Interviewer: The target is a translation elongation factor EFG/EF2 domain-containing protein from Actinomadura: MADLFPDAVRDVRIRYIKNIGSCGPFAIITVDFEPLPDGVTEFDFVNLIDETDLPPEFATAVAEGIRRELLGELDYEWEVPLPQAGPDALAVRVILTEARWHEVDSSEYGFRKAGGLAVRRALEQGAAGRREG

The starting binder is a nanobody: QVQLQESGGGLVQAGGSLRVSCAASGRTSSISVMAWFRQAPGKEREFLAAMIGSSRAVYGDSVRGRFTISRDYAKNSVDLQLDGLRPEDTAVYYCAAGGNLLSVRRPSDYKYWGQGTQVTVSS

Backbone model:
């Protein structure tokens, strides 16, 4: 069965910043995606960022956003899930390596949305690499 | 269950080097992080380094530049190279492992532990 991430996709950067007045969402993350060995089916999330640099609830929100995107659990009915969305897509290791947050503008919602965007960008980056080969 | 076995400890003179190794066996597919800690008498376990996934590593502040974590694919182990050793590096060195970790620097983050290997640095 072909994995969604047959090769590692590293340094996937998302800047989810909406400047709507003075209170836009603010979430910046850098994430790696790695394939899991054959037979391993569990979603694996590792946060490398110390709690003094990123509140743990934001790291949890990133993980949830990624998980929801992989499962196709979308917020809005007009959104289109990934064609490969489903339990099988969860067989991936995700490593949160960098993040920035803002005391006023950051939220669990913002980091969850950043997580979902990271999945999509990682697939675009992986697909671009395979087309050259 | 996962079993961790450390090796490579011993007695070394100050300024010397030593390589400690950690081999994992059992249901290792659930392990995404392997880490090294140490504990000197009367002190808390101290984070030294962690190997995450296939290529990411993080280090504790006290050992930056002196210790190097690496993966030995032939032995399916995670090694810690200890350079520039000092008498204050004398401790029991422990291997730890886990997965699905929201932090990697605390002993409480890890589910599996080895029995430890003694490193003694003489002056």
């Amino acid at each position: 069965m072909a994995d969604l991430f047959p090769d590692a996709v590293r340094d996937v950067r998302i800047r989810y910043i909406k400047n709507i007045g003075s209170c836009g969402p603010f979430a910046i993350i850098t994430v790696d995606f790695e394939p899991l060995p054959d037979g391993v089916t569990e979603f694996d999330f590792v946060n490398l960022i110390d709690e003094t640099d990123l509140p743990p609830e934001f790291a949890t929100a990133v993980a949830e956003g990624i998980r929801r995107e992989l499962l196709g659990e979308l917020d809005y009915e007009w959104e289109v899930p990934l064609p490969q969305a489903g339990p099988d897509a969860l067989a991936v290791r995700v490593i949160l390596t960098e993040a920035r947050w803002h005391e006023v503008d950051s939220s669990e919602y913002g980091f969850r949305k950043a997580g979902g965007l990271a999945v999509r960008r990682a697939l675009e980056q992986g697909a671009a690499g395979r087309r050259e080969g | 269950q996962v079993q961790l076995q450390e090796s490579g400890g011993g007695l070394v003179q100050a300024g010397g080097s030593l390589r400690v190794s950690c081999a994992a066996s059992g249901r290792t597919s659930s392990i995404s992080v392997m880490a090294w800690f140490r504990q000197a008498p009367g002190k808390e376990r101290e984070f030294l380094a962690a190997m995450i996934g296939s290529s990411r590593a993080v280090y504790g502040d006290s050992v930056r530049g002196r210790f190097t974590i690496s993966r030995d694919y032939a032995k399916n182990s995670v090694d810690l190279q200890l350079d520039g050793l000092r008498p204050e590096d004398t401790a029991v060195y422990y291997c730890a492992a886990g997965g699905n970790l929201l932090s990697v620097r605390r002993p409480s983050d890890y589910k599996y532990w080895g029995q430890g290997t003694q490193v003694t640095v003489s002056s």

All structures and effects on binding here are computed estimates, untested by experiment.

Do the binder mutations S32D and L102F bring a gain in affinity?

Designer: No, predicted affinity drops sharply. Originally, Ser32 in the binder's CDR1 hydrogen-bonds to target Asp44, while Leu102 in CDR3 rests against target Phe45. The variant cannot be placed reliably. Aspartate may repel Asp44, or phenylalanine may crowd its neighbors, but the effects aren't separated.

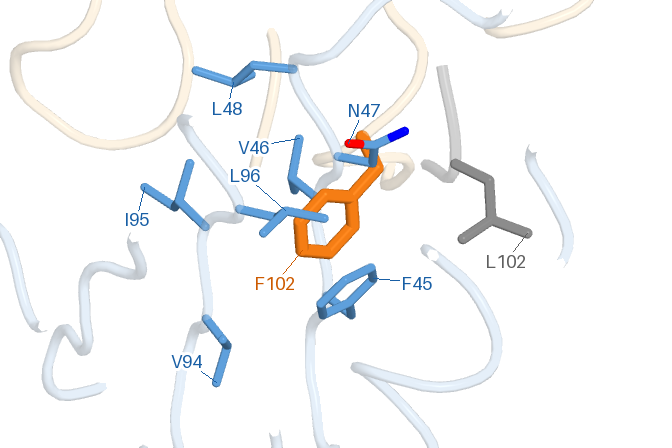
L102F is shown near target Phe45 and Asn47, with the old side chain gray, the new one orange and target residues blue. In every panel, a dashed line is a polar contact in that particular model; only those that persist from model to model count as bonds in the text.

Interviewer: After I31D, does binding go down?

Designer: Yes, predicted binding falls steeply. Binder Ile31 only grazes target Arg93, so a negative charge might seem welcome, yet no dependable binding mode emerges. That faint contact doesn't explain the loss.

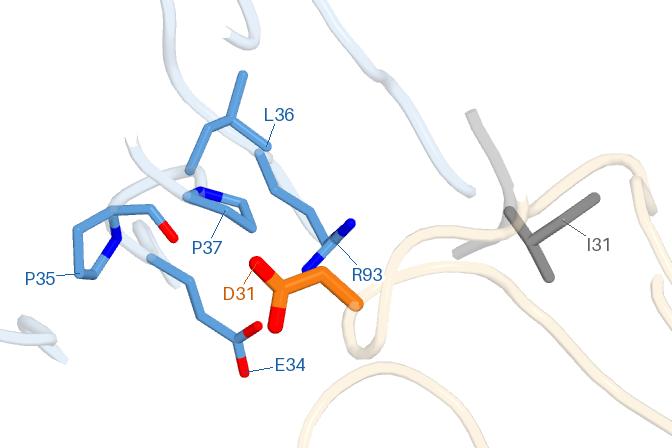
I31D is shown with target Glu34, Pro37 and Arg93.

Interviewer: Does L101I with V104Q outperform the incumbent?

Designer: It is predicted to underperform badly, with no trustworthy placement. In CDR3, binder Leu101 pairs its backbone with those of target Phe45 and Asn47, while Val104 brushes target Val46 through Leu48. Isoleucine branches closer to the backbone and may disturb that pairing, or polar glutamine may suit the patch poorly.

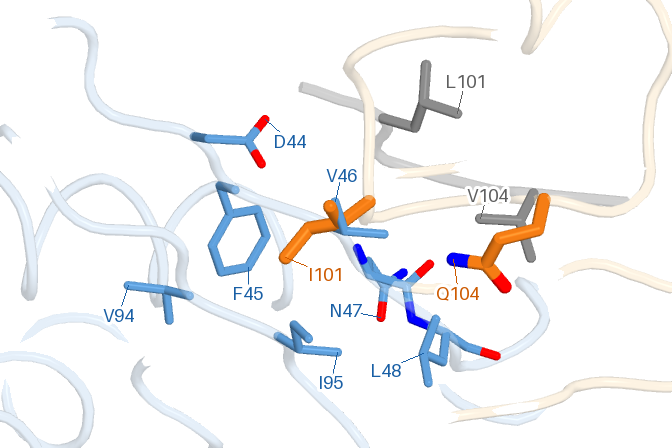
L101I and V104Q appear beside target Phe45, Asn47 and Leu48.

Interviewer: Is L101V with R106K better, worse or the same?

Designer: Far worse in the prediction, and its position on the target is uncertain. Valine also branches near the backbone, so it may strain the same pairing. Binder Arg106 has only marginal contact with target Glu51, though lysine could share the blame.

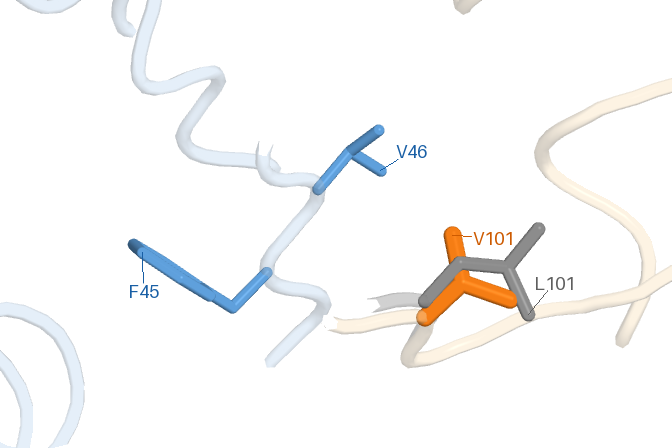
L101V appears beside target Phe45 and Val46.

Interviewer: Do S54N and L102K raise affinity?

Designer: No, they greatly reduce predicted affinity and leave no convincing complex. Ser54 in the binder's CDR2 hydrogen-bonds to target Arg10 and Glu34, a geometry asparagine may not reproduce. Lysine, meanwhile, puts a charge where binder Leu102 meets the target's nonpolar Phe45. Either could matter.

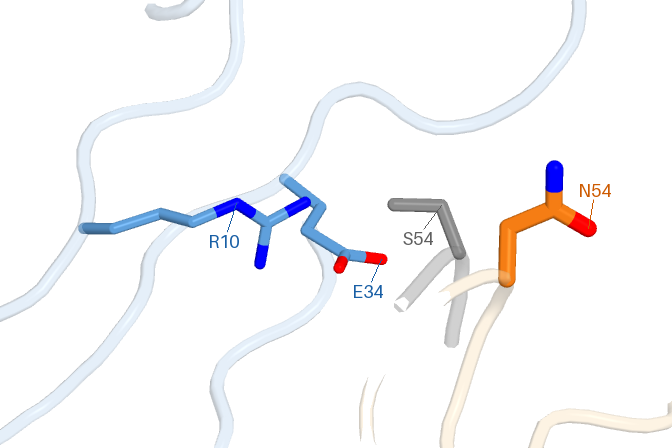
S54N is shown with target Arg10 and Glu34.

Interviewer: Does binding drop after S108E?

Designer: No, predicted binding goes up, and this variant becomes the incumbent. Neither serine nor glutamate at this CDR3 position touches the target steadily, so the effect may be indirect. Binder Arg56 gains packing against target Ile95, and binder Asn100 and Leu101 gain backbone pairing and packing, respectively, with target Phe45. However, binder Ser32 loses contact with target Arg93, and binder Ser54 loses its hydrogen bond to target Arg10 and its backbone bond to Glu34. This exchange doesn't clearly explain the gain.

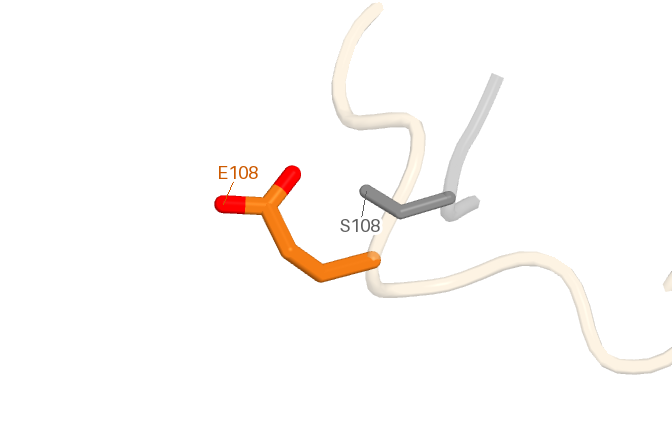
S108E is shown with no target residue close enough to draw.

Interviewer: Would you say that adding L102N beats the incumbent?

Designer: No, it is predicted to fall far behind, without a settled binding mode. In the incumbent, binder Leu102 pairs backbone to backbone with target Phe45 and Asn47. Asparagine has the same backbone groups, which suggests that leucine's nonpolar side chain helps hold them in place.

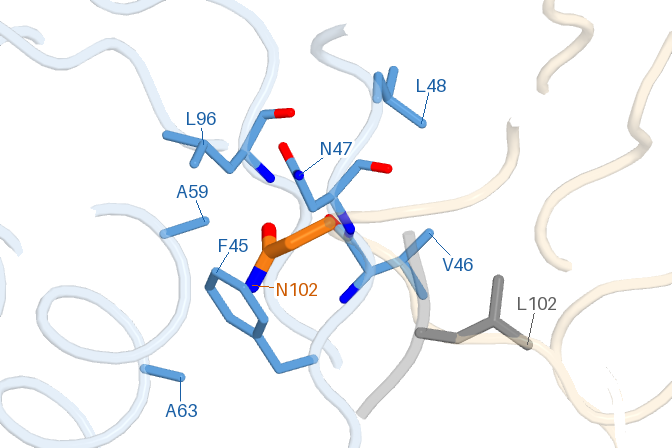
L102N appears among target Phe45, Asn47 and Leu96.

Interviewer: How does G53W with V58M compare: better, worse or level?

Designer: Much worse, by prediction, with no reliable fit. In CDR2, binder Gly53 lies just within reach of target Arg93, and binder Val58 leans on target Leu48. Tryptophan may need room that isn't there, although the longer methionine could also upset the packing.

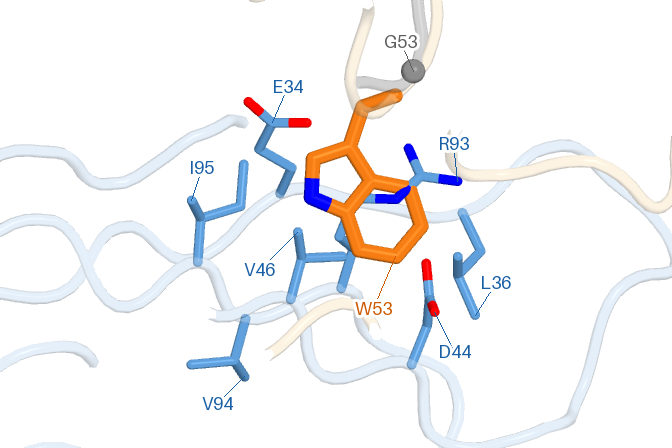
G53W is shown with target Glu34, Arg93 and Ile95.

Interviewer: Are R56L and V104Y a gain-of-affinity pair?

Designer: No, expected affinity is far lower, and the new contacts can't be trusted. Binder Arg56 forms a salt bridge with target Asp32, which leucine cannot make, though it would remove a like charge near target Arg10. Binder Val104 sits against target Leu48 and pairs its backbone with target Asn47, where tyrosine may be too bulky.

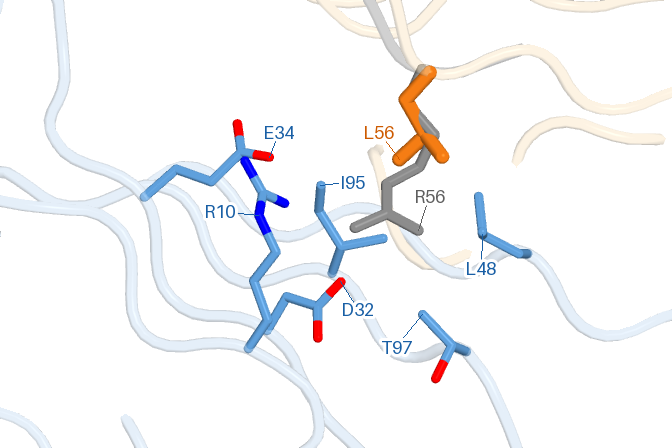
R56L appears near target Arg10, Asp32 and Ile95.

Interviewer: With I52V and V104I, does binding weaken?

Designer: No, it is predicted to strengthen, and both mutations join S108E in the incumbent. Binder Val52 keeps isoleucine's contacts with target Val46, Leu48 and Ile95. Binder Ile104 still meets target Leu48, without the backbone bond to Asn47. Elsewhere, the gains and losses I described for S108E reverse. Shrinking one nonpolar side chain while enlarging another may improve the fit around Leu48, but neither earns the credit alone.

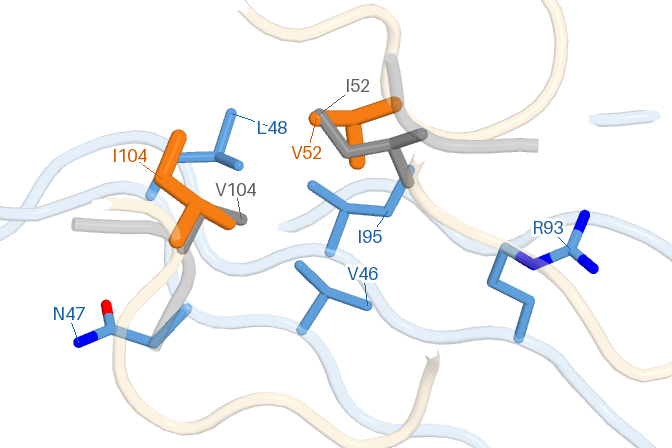
I52V and V104I are shown with target Val46, Leu48 and Ile95.

Interviewer: Does R105E outperform this incumbent?

Designer: No, its computed binding is far poorer, with no credible placement. Arg105 in the binder's CDR3 forms a salt bridge with target Asp50 and hydrogen-bonds to the backbone of target Leu48. Glutamate removes the hydrogen-bond donor and probably turns attraction into repulsion.

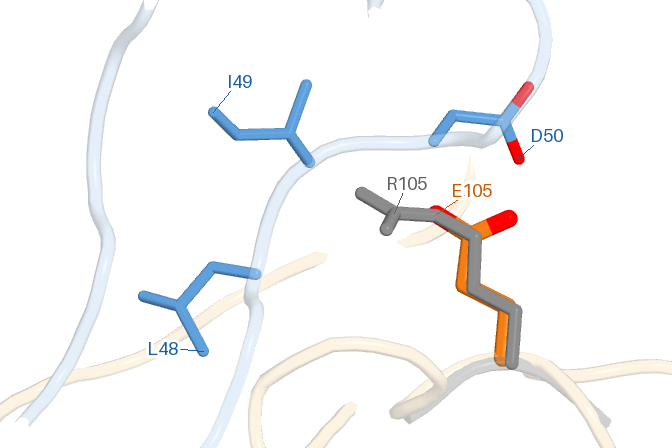
R105E appears beside target Leu48, Ile49 and Asp50.

Interviewer: Is L101W with R105Y better, worse or the same?

Designer: Far worse in the model, which finds no clear arrangement. Tryptophan's bulk may disrupt the backbone pairing of binder Leu101 with target Phe45 and Asn47, and neutral tyrosine cannot replace the salt bridge to target Asp50.

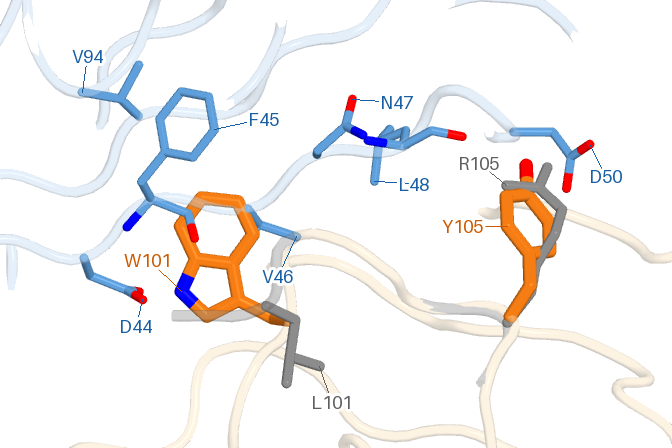
L101W and R105Y are shown with target Phe45, Asn47 and Asp50.

Interviewer: Is G53P a gain-of-affinity mutation?

Designer: No, predicted affinity falls heavily and the binding mode becomes uncertain. Binder Gly53 only skims target Glu34, Arg93 and Ile95. Proline adds bulk and restricts the backbone, so this loop may need glycine's small size or flexibility, consistent with the tryptophan variant.

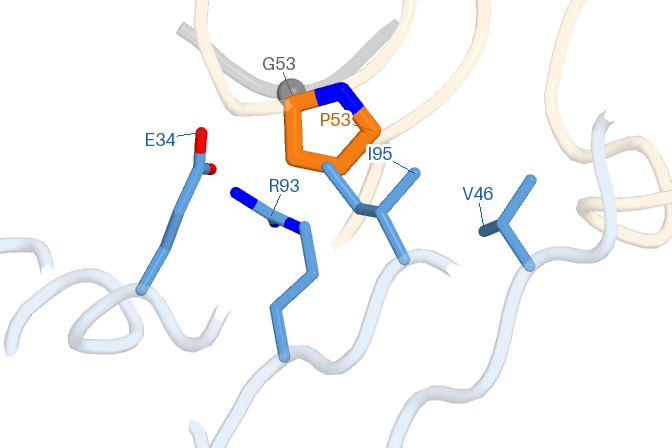
G53P appears near target Glu34, Arg93 and Ile95.

Interviewer: After I31M and S32D, does binding go down?

Designer: Yes, by a large predicted margin. Binder Met31 loses isoleucine's light touch on target Arg93. Binder Asp32 gains a salt bridge to that arginine, but gives up serine's hydrogen bond to target Asp44 and sits near the target's negative Glu34. Although binder Ser29 now contacts target Val40, binder Val52 loses target Val46 and Leu48, and binder Ser54 loses its bond to target Arg10. The salt bridge apparently cannot offset all that.

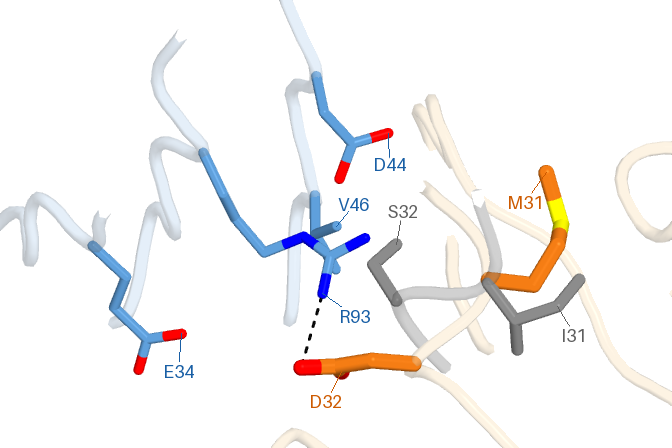
S32D and I31M are shown with target Glu34, Asp44 and Arg93.

Interviewer: Is it fair to say S54E with D109N outperforms the incumbent?

Designer: Yes, it is predicted to bind better, so both mutations stay. Binder Glu54 trades serine's side-chain hydrogen bonds for a salt bridge with target Arg10. It keeps the backbone bond to target Glu34 and rests against that residue despite their like charges. Binder Arg106 also gains a salt bridge with target Glu51. These pairings plausibly help. Binder position 109 has no steady target contact before or after, but could contribute indirectly.

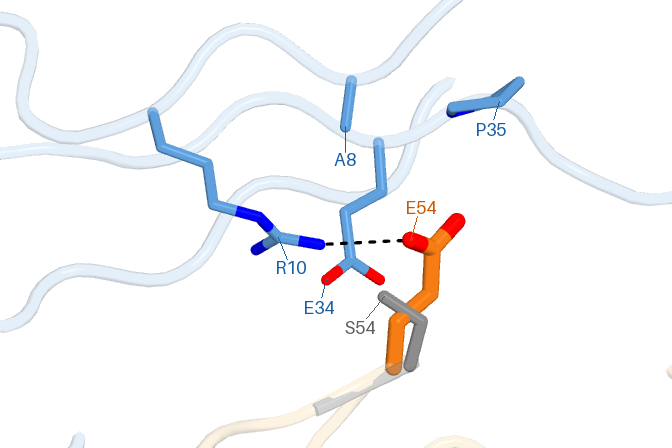
S54E appears beside target Arg10, Glu34 and Pro35.

Interviewer: And V52I with E54S: better, worse or the same?

Designer: Much worse in predicted binding, so the incumbent stays. Both mutations restore starting residues. Binder Ile52 touches the same nonpolar patch as valine, while binder Ser54 hydrogen-bonds to target Arg10 and Glu34 in place of the salt bridge. Binder Val58 also loses contact with target Leu48. The lost bridge and packing may explain the drop, though neither mutation is isolated.

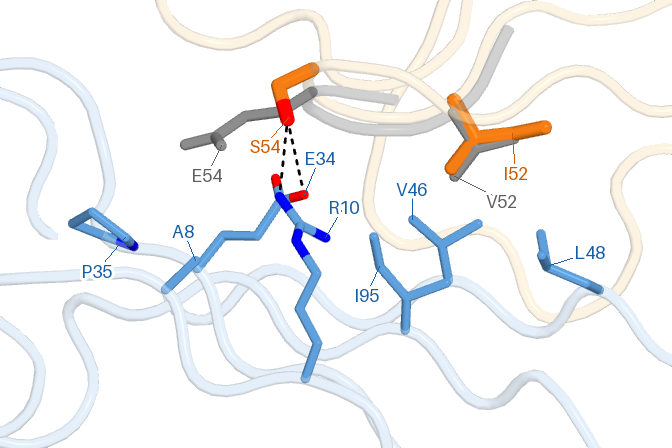
E54S and V52I are shown with target Arg10, Glu34, Val46 and Leu48.

Interviewer: Which design is best overall?

Designer: The one carrying I52V, S54E, V104I, S108E and D109N. Its interface is modeled with confidence, and it is predicted to bind far better than the start: QVQLQESGGGLVQAGGSLRVSCAASGRTSSISVMAWFRQAPGKEREFLAAMVGESRAVYGDSVRGRFTISRDYAKNSVDLQLDGLRPEDTAVYYCAAGGNLLSIRRPENYKYWGQGTQVTVSS

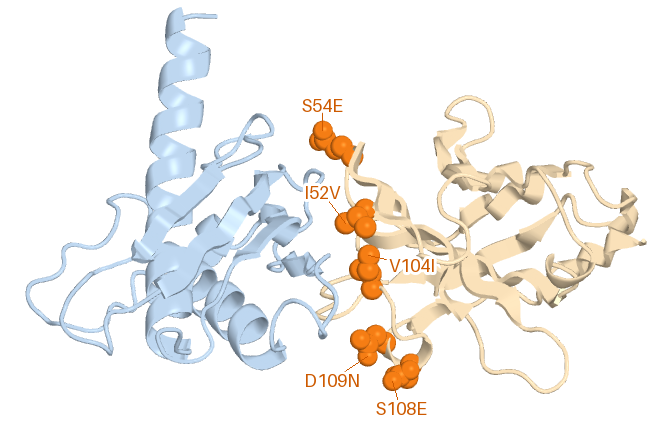
The whole complex shows the target in pale blue, the binder in pale orange and the side chains that differ from the start as orange spheres.

Interviewer: What does this target want from a binder?

Designer: The predictions favor a CDR3 that hydrogen-bonds along the target strand from Asp44 to Asn47, using binder Asn100, Leu101 and Leu102. They favor modest nonpolar side chains, binder Val33, Val52, Val58 and Ile104, over the target's Val46, Leu48 and Ile95 patch.

Around that core, they favor complementary polar groups: binder Glu54 for target Arg10, Arg56 for target Asp11 and Asp32, Arg105 near target Asp50, Arg106 for target Glu51, and Ser32 for target Asp44. Binder Glu108 is favored without a steady contact.

On the binder, they argue against aspartate at 31, proline at 53, asparagine at 102 and charge reversal at 105. Aspartate at 32, replacements for Leu101 and large aromatics in the interface also look unfavorable, though that evidence comes only from paired mutations.